The target is a STAS domain-containing protein from Halarcobacter: MKSNYLISNNIAIFTLNPEDKHLDDMGVKILQTAKKEFVHSTIFDLALFDVISSEDIAFIEKLVQILKLHNIEVIVCNFNVYSASILFHFVENISFKTELNVQKAMDAIKSNKKK

The starting design is a 94-residue minibinder: SSRELLRFAERIVRAGERGDGDEVARLFRRVRRRFPRMSPEFLGRLVYELFRRAPPRTMNVIFPSLLRFMIEAIAANGLRVRDVRRAMERIAAQ

Co-folded model of the target and the binder:
């Protein structure tokens, strides 16, 4: 797994590497990490994705679904969107929250806990 | 009017170029107020003009607000996403 992570304020921030798309067990690895670190909120940082394809979105959606099934919140950030087809995919199928960058994602998670 | 739509697209792109996501969001709200009824052709044209004008770095600033705007506008106008996409594709083919 070329993706890495760090823990900040009880949140796991995954810097996803697009080369991990071919790993069949990527979802299991991400879930095991979240459980090992006892986090219930995660951020997927897409800064390493130069151009986001339909295949990239499918990969991210699969990972998000695995975490959601285990009651782990996911916010995705740092999108690089080059085509309208990607926009329409998100309009049709978005099942996860997005923010501009990691800091905005962190703020959104903290805001939900301080009602 | 078609000219008004192009003016909004230009303003949104300029705000994106400055990195001003809050202004982008305000501009999309103004579009919703100015055009309370939107056709698939209107939305398709707006999307086309934004992607045509905005390089990737600029689009990254615009995208979160654009996504929210599209979801809301499509729902408020009872549209199908498929019809908006097809309208945009027809415009791009011209």
């Amino acid at each position: 797994m070329k993706s890495n992570y760090l823990i900040s304020n009880n949140i796991a921030i995954f810097t996803l590497n697009p080369e991990d798309k071919h790993l069949d067990d990527m979802g299991v690895k991400i879930l095991q990490t979240a459980k090992k670190e006892f986090v219930h909120s995660t951020i997927f940082d897409l800064a390493l994705f130069d151009v986001i394809s339909s295949e990239d979105i499918a990969f991210i959606e699969k990972l998000v679904q695995i975490l959601k099934l285990h009651n782990i919140e996911v916010i995705v950030c740092n999108f690089n969107v080059y085509s309208a087809s990607i926009l329409f995919h998100f309009v049709e199928n978005i099942s996860f929250k997005t923010e501009l960058n990691v800091q905005k994602a962190m703020d959104a998670i903290k805001s939900n806990k301080k009602k | 009017s078609s000219r008004e739509l192009l003016r909004f697209a230009e303003r949104i792109v300029r705000a994106g170029e400055r990195g001003d996501g809050d202004e982008v969001a305000r501009l999309f709200r103004r579009v919703r107020r100015r055009f309370p009824r939107m056709s698939p052709e209107f939305l398709g044209r707006l999307v086309y003009e934004l992607f045509r004008r905005a390089p990737p770095r600029t689009m990254n600033v615009i995208f979160p607000s654009l996504l929210r705007f599209m979801i809301e506008a499509i729902a408020a106008n009872g549209l199908r996403v498929r019809d908006v996409r097809r309208a945009m594709e027809r415009i791009a083919a011209q």

The site is a largely hydrophobic stretch of the target, where a loop carrying Phe79, Asn80, Val81 and Tyr82 leads into a helical segment bearing Ala84, Leu87, Phe88, Phe90, Val91 and Glu92. The binder meets it with helices 3, 4 and 5. All structures and changes in binding here are computed, not measured. Each trial alters the best design so far, called the template, which at first is the starting design.

Do V47A and F51L damage binding? In the binder's helix 3, Val47 rests against target Leu87 and Phe88, while Phe51 covers target Val81, Tyr82, Ser83, Ala84 and Leu87.

Prediction: They do; binding suffers. No reliable bound structure emerges. Both side chains shrink, which plausibly leaves hydrophobic surface uncovered, but their effects cannot be separated.

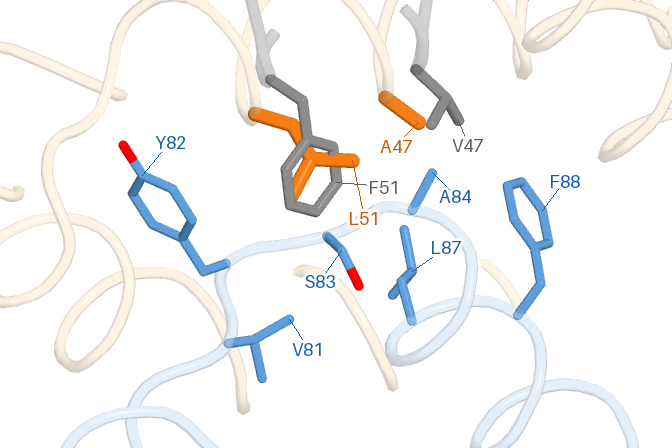
F51L and V47A near target Tyr82, Leu87 and Phe88, with old side chains gray, new ones orange and target residues blue. Here and below, any dashes link polar atoms that lie close in one sampled model; the text follows the consensus of the predictions, so the two can differ.

Gain, loss or no change from M70Y and M88Y? Binder Met70, in helix 4, and Met88, in helix 5, both touch target Phe88, and Met88 also reaches target Ala84.

Prediction: Loss. The binder's placement becomes uncertain. A rigid ring may not fit where at least one of these flexible methionines lies.

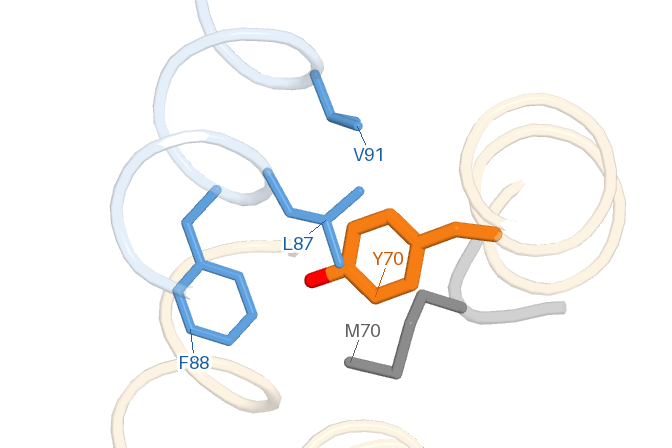
M70Y beside target Leu87, Phe88 and Val91.

What are I74V and M88Y likely to do to binding? Binder Ile74, in helix 4, only grazes target Val91, and Met88 lies on target Ala84 and Phe88.

Prediction: Likely nothing, so the template stays. Val74 makes no lasting contact and Tyr88 keeps methionine's partners. Binder Val47 and Met70 lose target Phe88, with Met70 picking up Val91. Tyrosine seems tolerable at 88, which points to M70Y as the likelier problem in the previous trial.

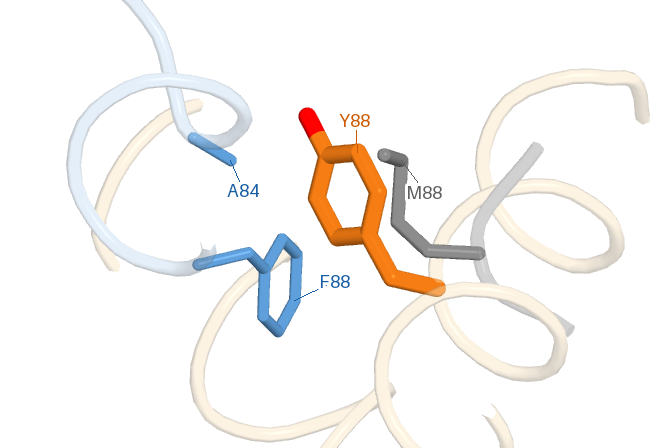
M88Y beside target Ala84 and Phe88.

Following N60A and V81K, how does the binder compare with the template? Its Asn60, in helix 4, hydrogen-bonds to target Asn80 and the backbone of target Phe79 and Val81. The binder's own Val81, in helix 5, sits against target Val91 and Glu92.

Prediction: It binds worse. Ala60 merely brushes the loop, while Lys81 keeps valine's partners and adds a hydrogen bond to the target's Val91 backbone. The lost hold on the loop may outweigh that addition.

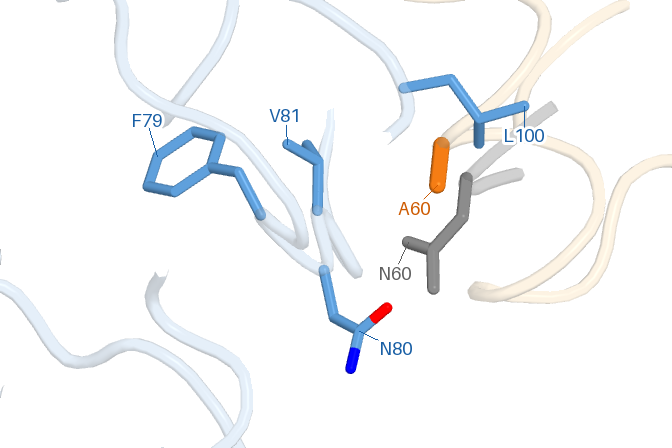
N60A with target Phe79, Asn80, Val81 and Leu100.

Should the pairing of L66M and M88I be avoided? Binder Leu66, in helix 4, leans on target Leu87, and Met88 on target Ala84 and Phe88.

Prediction: Yes, binding drops sharply. There is no dependable complex to inspect. Both substitutions preserve hydrophobicity, so shape is the likelier issue, perhaps isoleucine's branching close to the backbone.

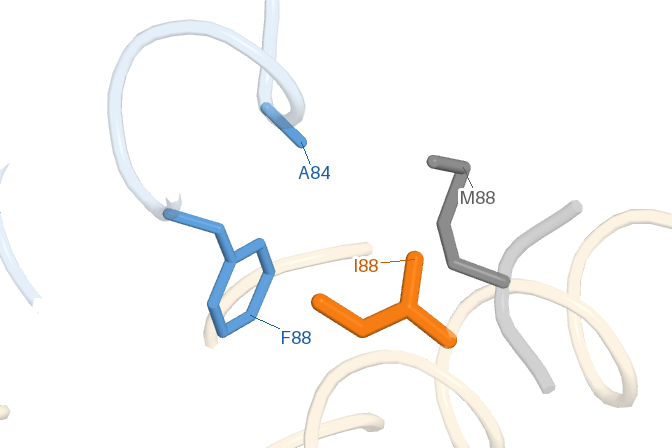
M88I beside target Ala84 and Phe88.

With N60T and M88Y, would you call the result a stronger or weaker binder? Binder Asn60 hydrogen-bonds to the target loop, and Met88 meets target Ala84 and Phe88.

Prediction: Neither; it is comparable, and the template stands. Thr60 keeps the bonds to target Asn80 and the Phe79 backbone but loses the one to Val81. Tyr88 retains methionine's contacts, and binder Met70 again leaves target Phe88. Threonine's hydroxyl appears to do enough of asparagine's work.

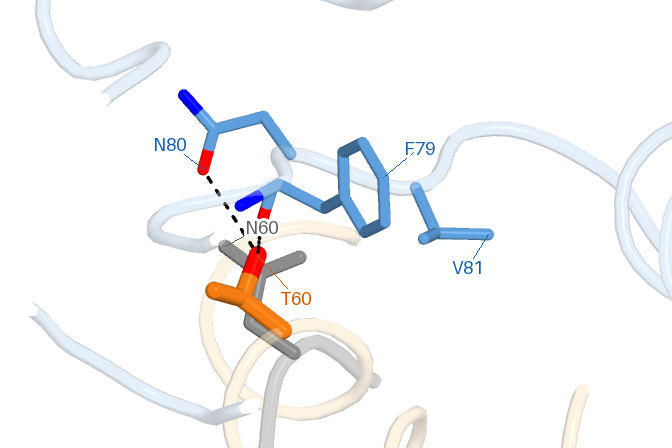
N60T with target Phe79, Asn80 and Val81.

Is binding harmed by I71V and V81A? Binder Ile71, in helix 4, contacts target Val91 and Ile94, and binder Val81 contacts target Val91 and Glu92.

Prediction: It isn't; binding is stable, and the template is unchanged. Val71 now scarcely reaches its partners, and Ala81 keeps only Glu92. The trimmed hydrophobic contacts seem to contribute little.

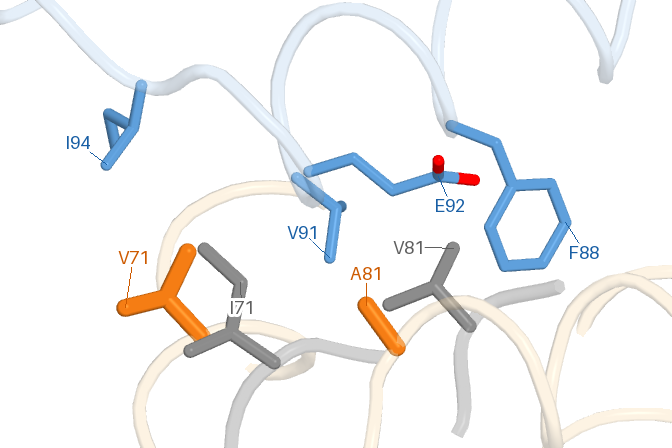
V81A and I71V near target Phe88, Val91, Glu92 and Ile94.

Do V47F and N60L bring a gain, a loss or no change? Binder Val47 sits against target Leu87 and Phe88, and Asn60 bonds to the target loop.

Prediction: A large loss. No trustworthy binding arrangement is found. Phenylalanine may crowd the target helix, and leucine's side chain cannot hydrogen-bond, but neither substitution is tested alone.

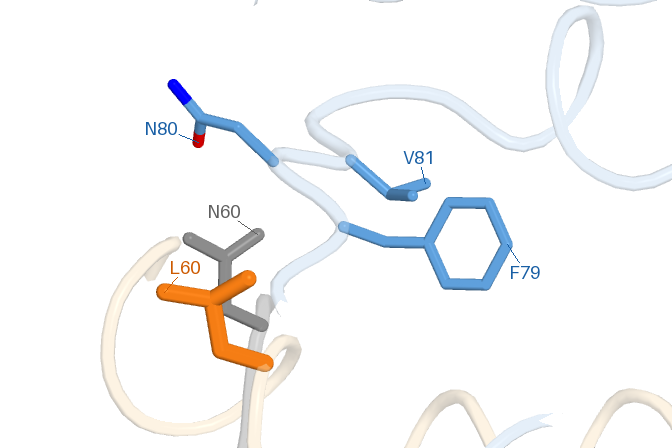
N60L with target Phe79, Asn80 and Val81.

What would you expect N60M and M88Y to do to binding? They replace the binder's hydrogen-bonding asparagine at the target loop and its methionine on target Ala84 and Phe88.

Prediction: Likely nothing, and neither is kept. Met60 lies along target Asn78, Phe79 and Asn80 without hydrogen bonds, and Tyr88 behaves as before. Packing by a long, flexible side chain can apparently replace the polar contacts, so lost hydrogen bonds alone do not explain the alanine and leucine trials.

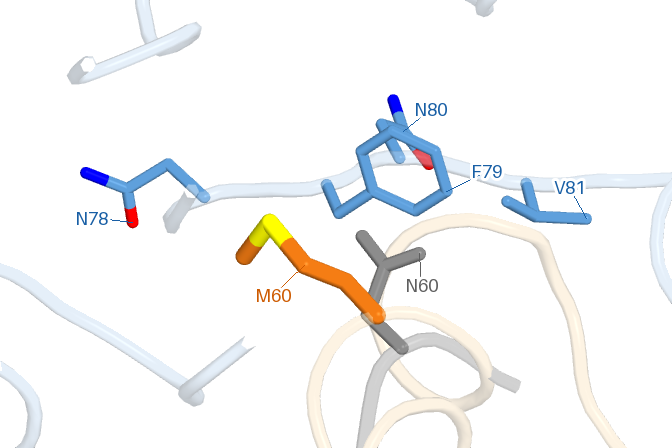
N60M with target Asn78, Phe79, Asn80 and Val81.

After F51H and L66F, how does binding compare with the template's? Binder Phe51 spans target Val81 through Ala84 and shares target Leu87 with binder Leu66.

Prediction: It is worse. The new contacts cannot be assigned with confidence. Histidine's smaller, more polar ring may suit this patch poorly, or the bulkier Phe66 may crowd it.

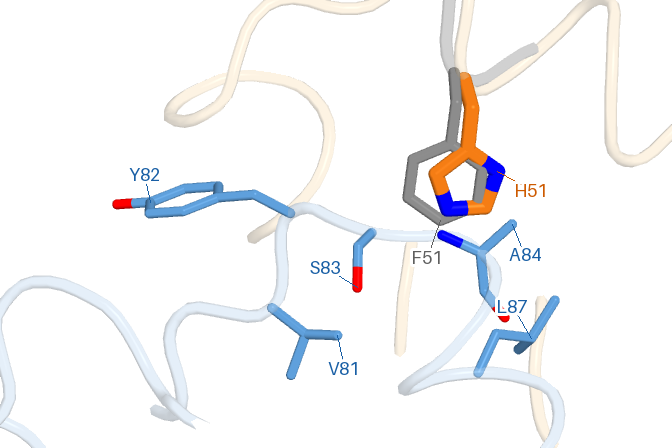
F51H among target Val81, Tyr82, Ser83, Ala84 and Leu87.

Are F51V and V84M a pair to avoid? Binder Phe51 bridges the target's loop and helix, while Val84, in helix 5, touches target Phe88.

Prediction: Yes, binding drops. Again the bound arrangement is unresolved. Leucine, histidine and valine at 51 all accompany losses, suggesting that the large nonpolar ring matters, although each comes with a second substitution.

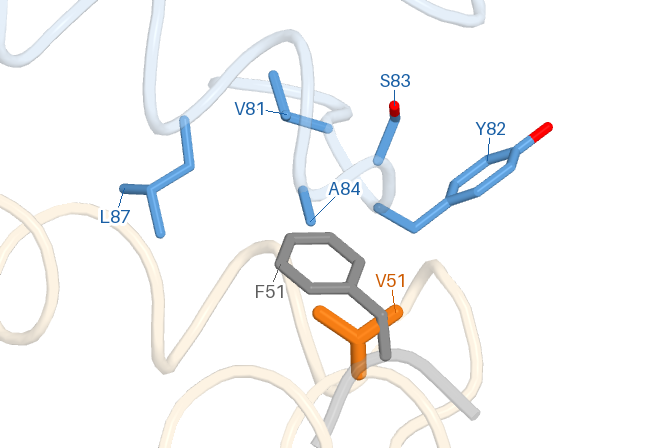
F51V among target Val81, Tyr82, Ser83, Ala84 and Leu87.

Would G21P and I71R make a stronger or weaker binder? Binder Gly21, in helix 2, has no consistent contact with the target, and Ile71 rests on target Val91 and Ile94.

Prediction: Much stronger, and this design becomes the template. Arg71 hydrogen-bonds to the backbone of target Phe90, Ile94 and Phe96, and Pro21 meets target Lys104. Binder Met70 gains target Leu87, while Phe51 loses target Tyr82. Where a helix gives way to a loop, backbone carbonyls are often free, and arginine can donate to several at once. That is a plausible reason, though proline may share the credit.

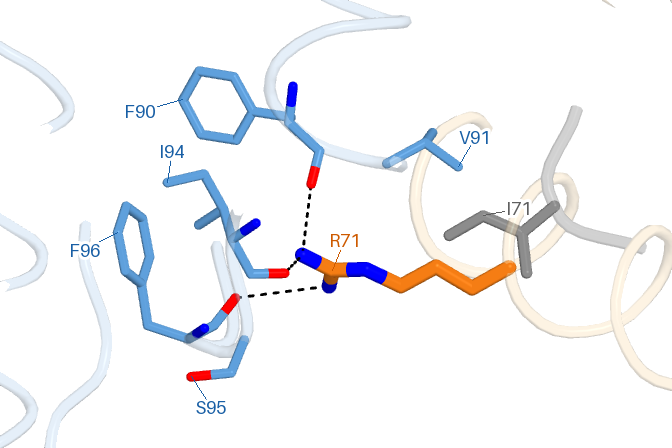
I71R with target Phe90, Val91, Ile94, Ser95 and Phe96.

Do M59I and I74R damage binding? Both lie in the binder's helix 4, where Met59 touches target Val81 and Ile74 skims target Val91.

Prediction: They don't; binding improves, and both join the template. Ile59 keeps target Val81, Arg74 still only skims Val91, and binder Val81 gains target Phe88. These small shifts do not clearly explain the improvement.

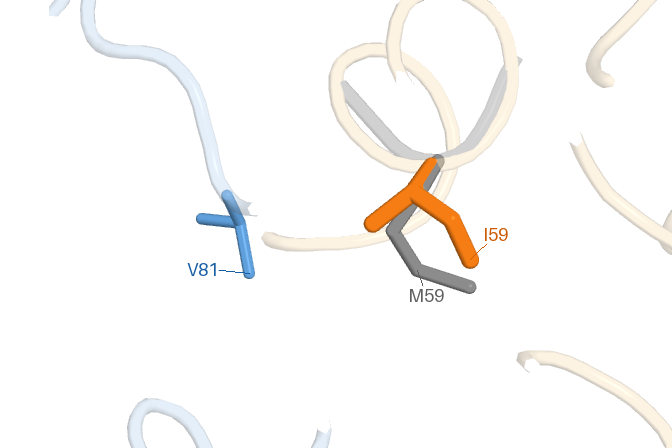
M59I beside target Val81.

Gain, loss or no change from V31I and N60I? Binder Val31, in helix 2, has no stable target contact. In this template, Asn60 hydrogen-bonds to target Asn80 and the backbone of target Val81.

Prediction: Loss. Ile31 stays out of contact, and Ile60 touches Asn80 without either bond. Binder Phe51 and Ile59 lose target Val81, and binder Val61 loses target Leu100. New contacts with target Tyr82 and Thr98 apparently fail to compensate.

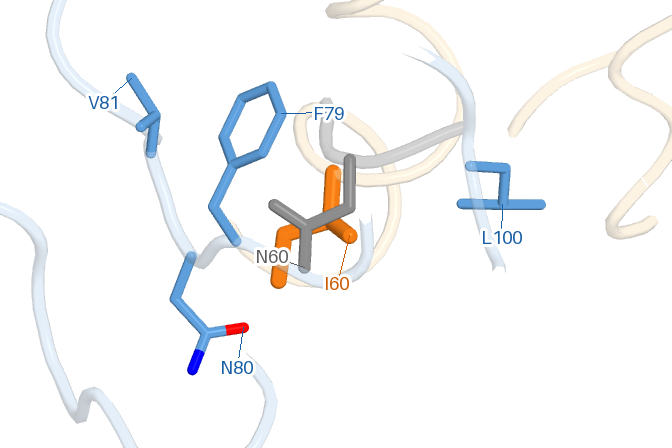
N60I with target Phe79, Asn80, Val81 and Leu100.

What is N60I likely to do alongside M88F? Binder Asn60 holds target Asn80 and Val81, while Met88 lies against target Ala84 and Phe88.

Prediction: Likely diminish binding greatly. Ile60 contacts target Asn80 and Tyr82, and the binder's new Phe88 keeps methionine's partners. The same contacts with target Val81 and Leu100 disappear, which casts suspicion on isoleucine.

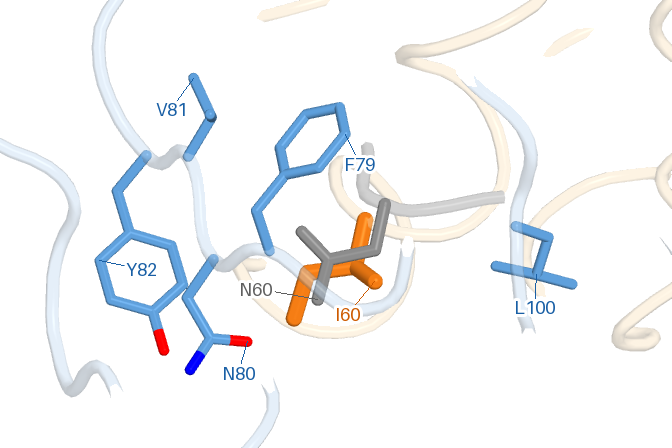
N60I with target Phe79, Asn80, Val81, Tyr82 and Leu100.

Following S39T and N60I, how does the binder compare with the template? Its Ser39 lies in a loop with no regular target contact, and Asn60 bonds to target Asn80 and Val81.

Prediction: It binds far worse. Thr39 adds no contact, Ile60 meets target Asn80 and Tyr82, and the neighbouring losses recur. N60I is the common factor. Since threonine and methionine are tolerated in the starting design, the trouble may be a side chain that offers neither hydrogen bonding nor flexible reach.

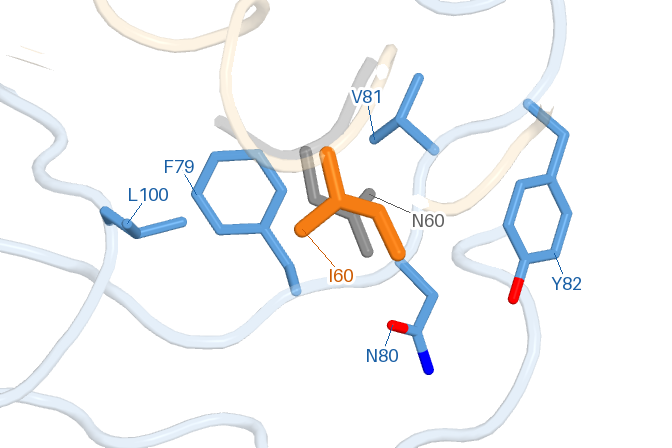
N60I near target Phe79, Asn80, Val81, Tyr82 and Leu100.

Should A76R and M88F be avoided? Binder Ala76, in helix 4, has no persistent target contact, and Met88 touches target Ala84 and Phe88.

Prediction: No, they boost binding, and both are carried forward. Arg76 stays off the target, while the new phenylalanine contacts target Ala84 and Phe88. Binder Arg74 gains a hydrogen bond to the target's Val91 backbone, although Val47 loses target Phe88 and Phe51 loses target Leu87. Aromatic packing or the new bond may help, but tyrosine at 88 brings no gain in earlier trials, and Arg76 could act indirectly.

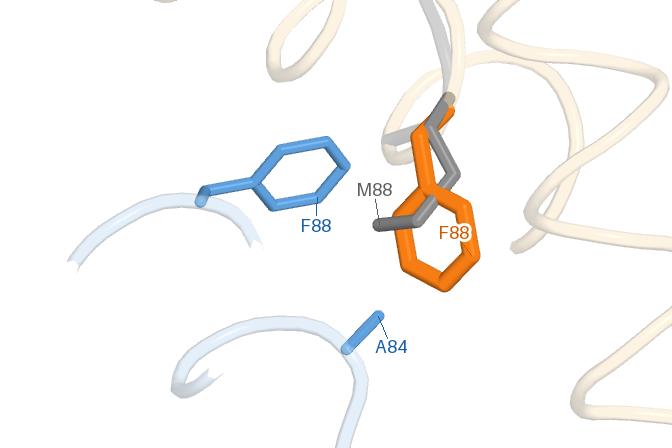
M88F beside target Ala84 and Phe88.

The best design overall carries G21P, M59I, I71R, I74R, A76R and M88F: SSRELLRFAERIVRAGERGDPDEVARLFRRVRRRFPRMSPEFLGRLVYELFRRAPPRTINVIFPSLLRFMREARARNGLRVRDVRRAFERIAAQ

It is predicted to bind far better than the starting design, and its interface is modelled with confidence.

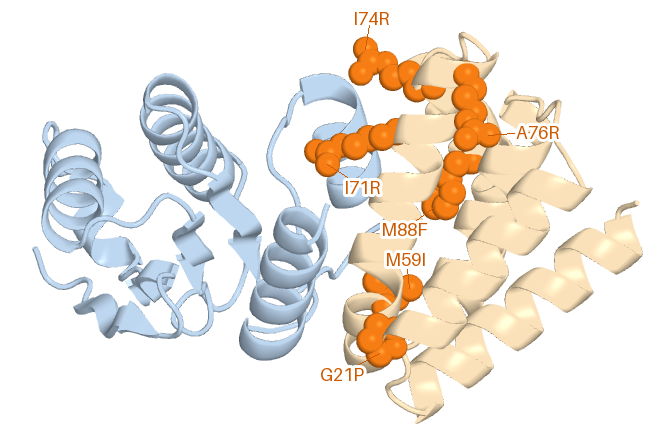
The whole final complex, with the target pale blue, the binder pale orange and side chains that differ from the start as orange spheres.

What, then, does this target want from a binder? The predictions favor a closely fitted hydrophobic centre. Binder Val47, Phe63, Leu66, Leu67 and Met70 gather around target Leu87, while binder Val81, Val84 and Phe88 cover the target's Phe88. Against target Val81, they favor phenylalanine at binder position 51 and a nonpolar side chain such as isoleucine at 59.

Around that centre, they favor side chains that hydrogen-bond to the target's backbone: asparagine at 60 for the loop, and arginines at 71 and 74 for the far end of the helix. Arg71 arrives with the largest predicted gain, together with Pro21. In the final model, binder Asp22 and Arg68 also form salt bridges with target Lys104 and Glu99, respectively, though no trial tests them.

The predictions argue most consistently against isoleucine at 60 and against smaller or more polar replacements for Phe51. With less certainty, because the substitutions come in pairs, they also discourage alanine or leucine at 60, resizing Val47, replacing Leu66, tyrosine at 70 and isoleucine at 88.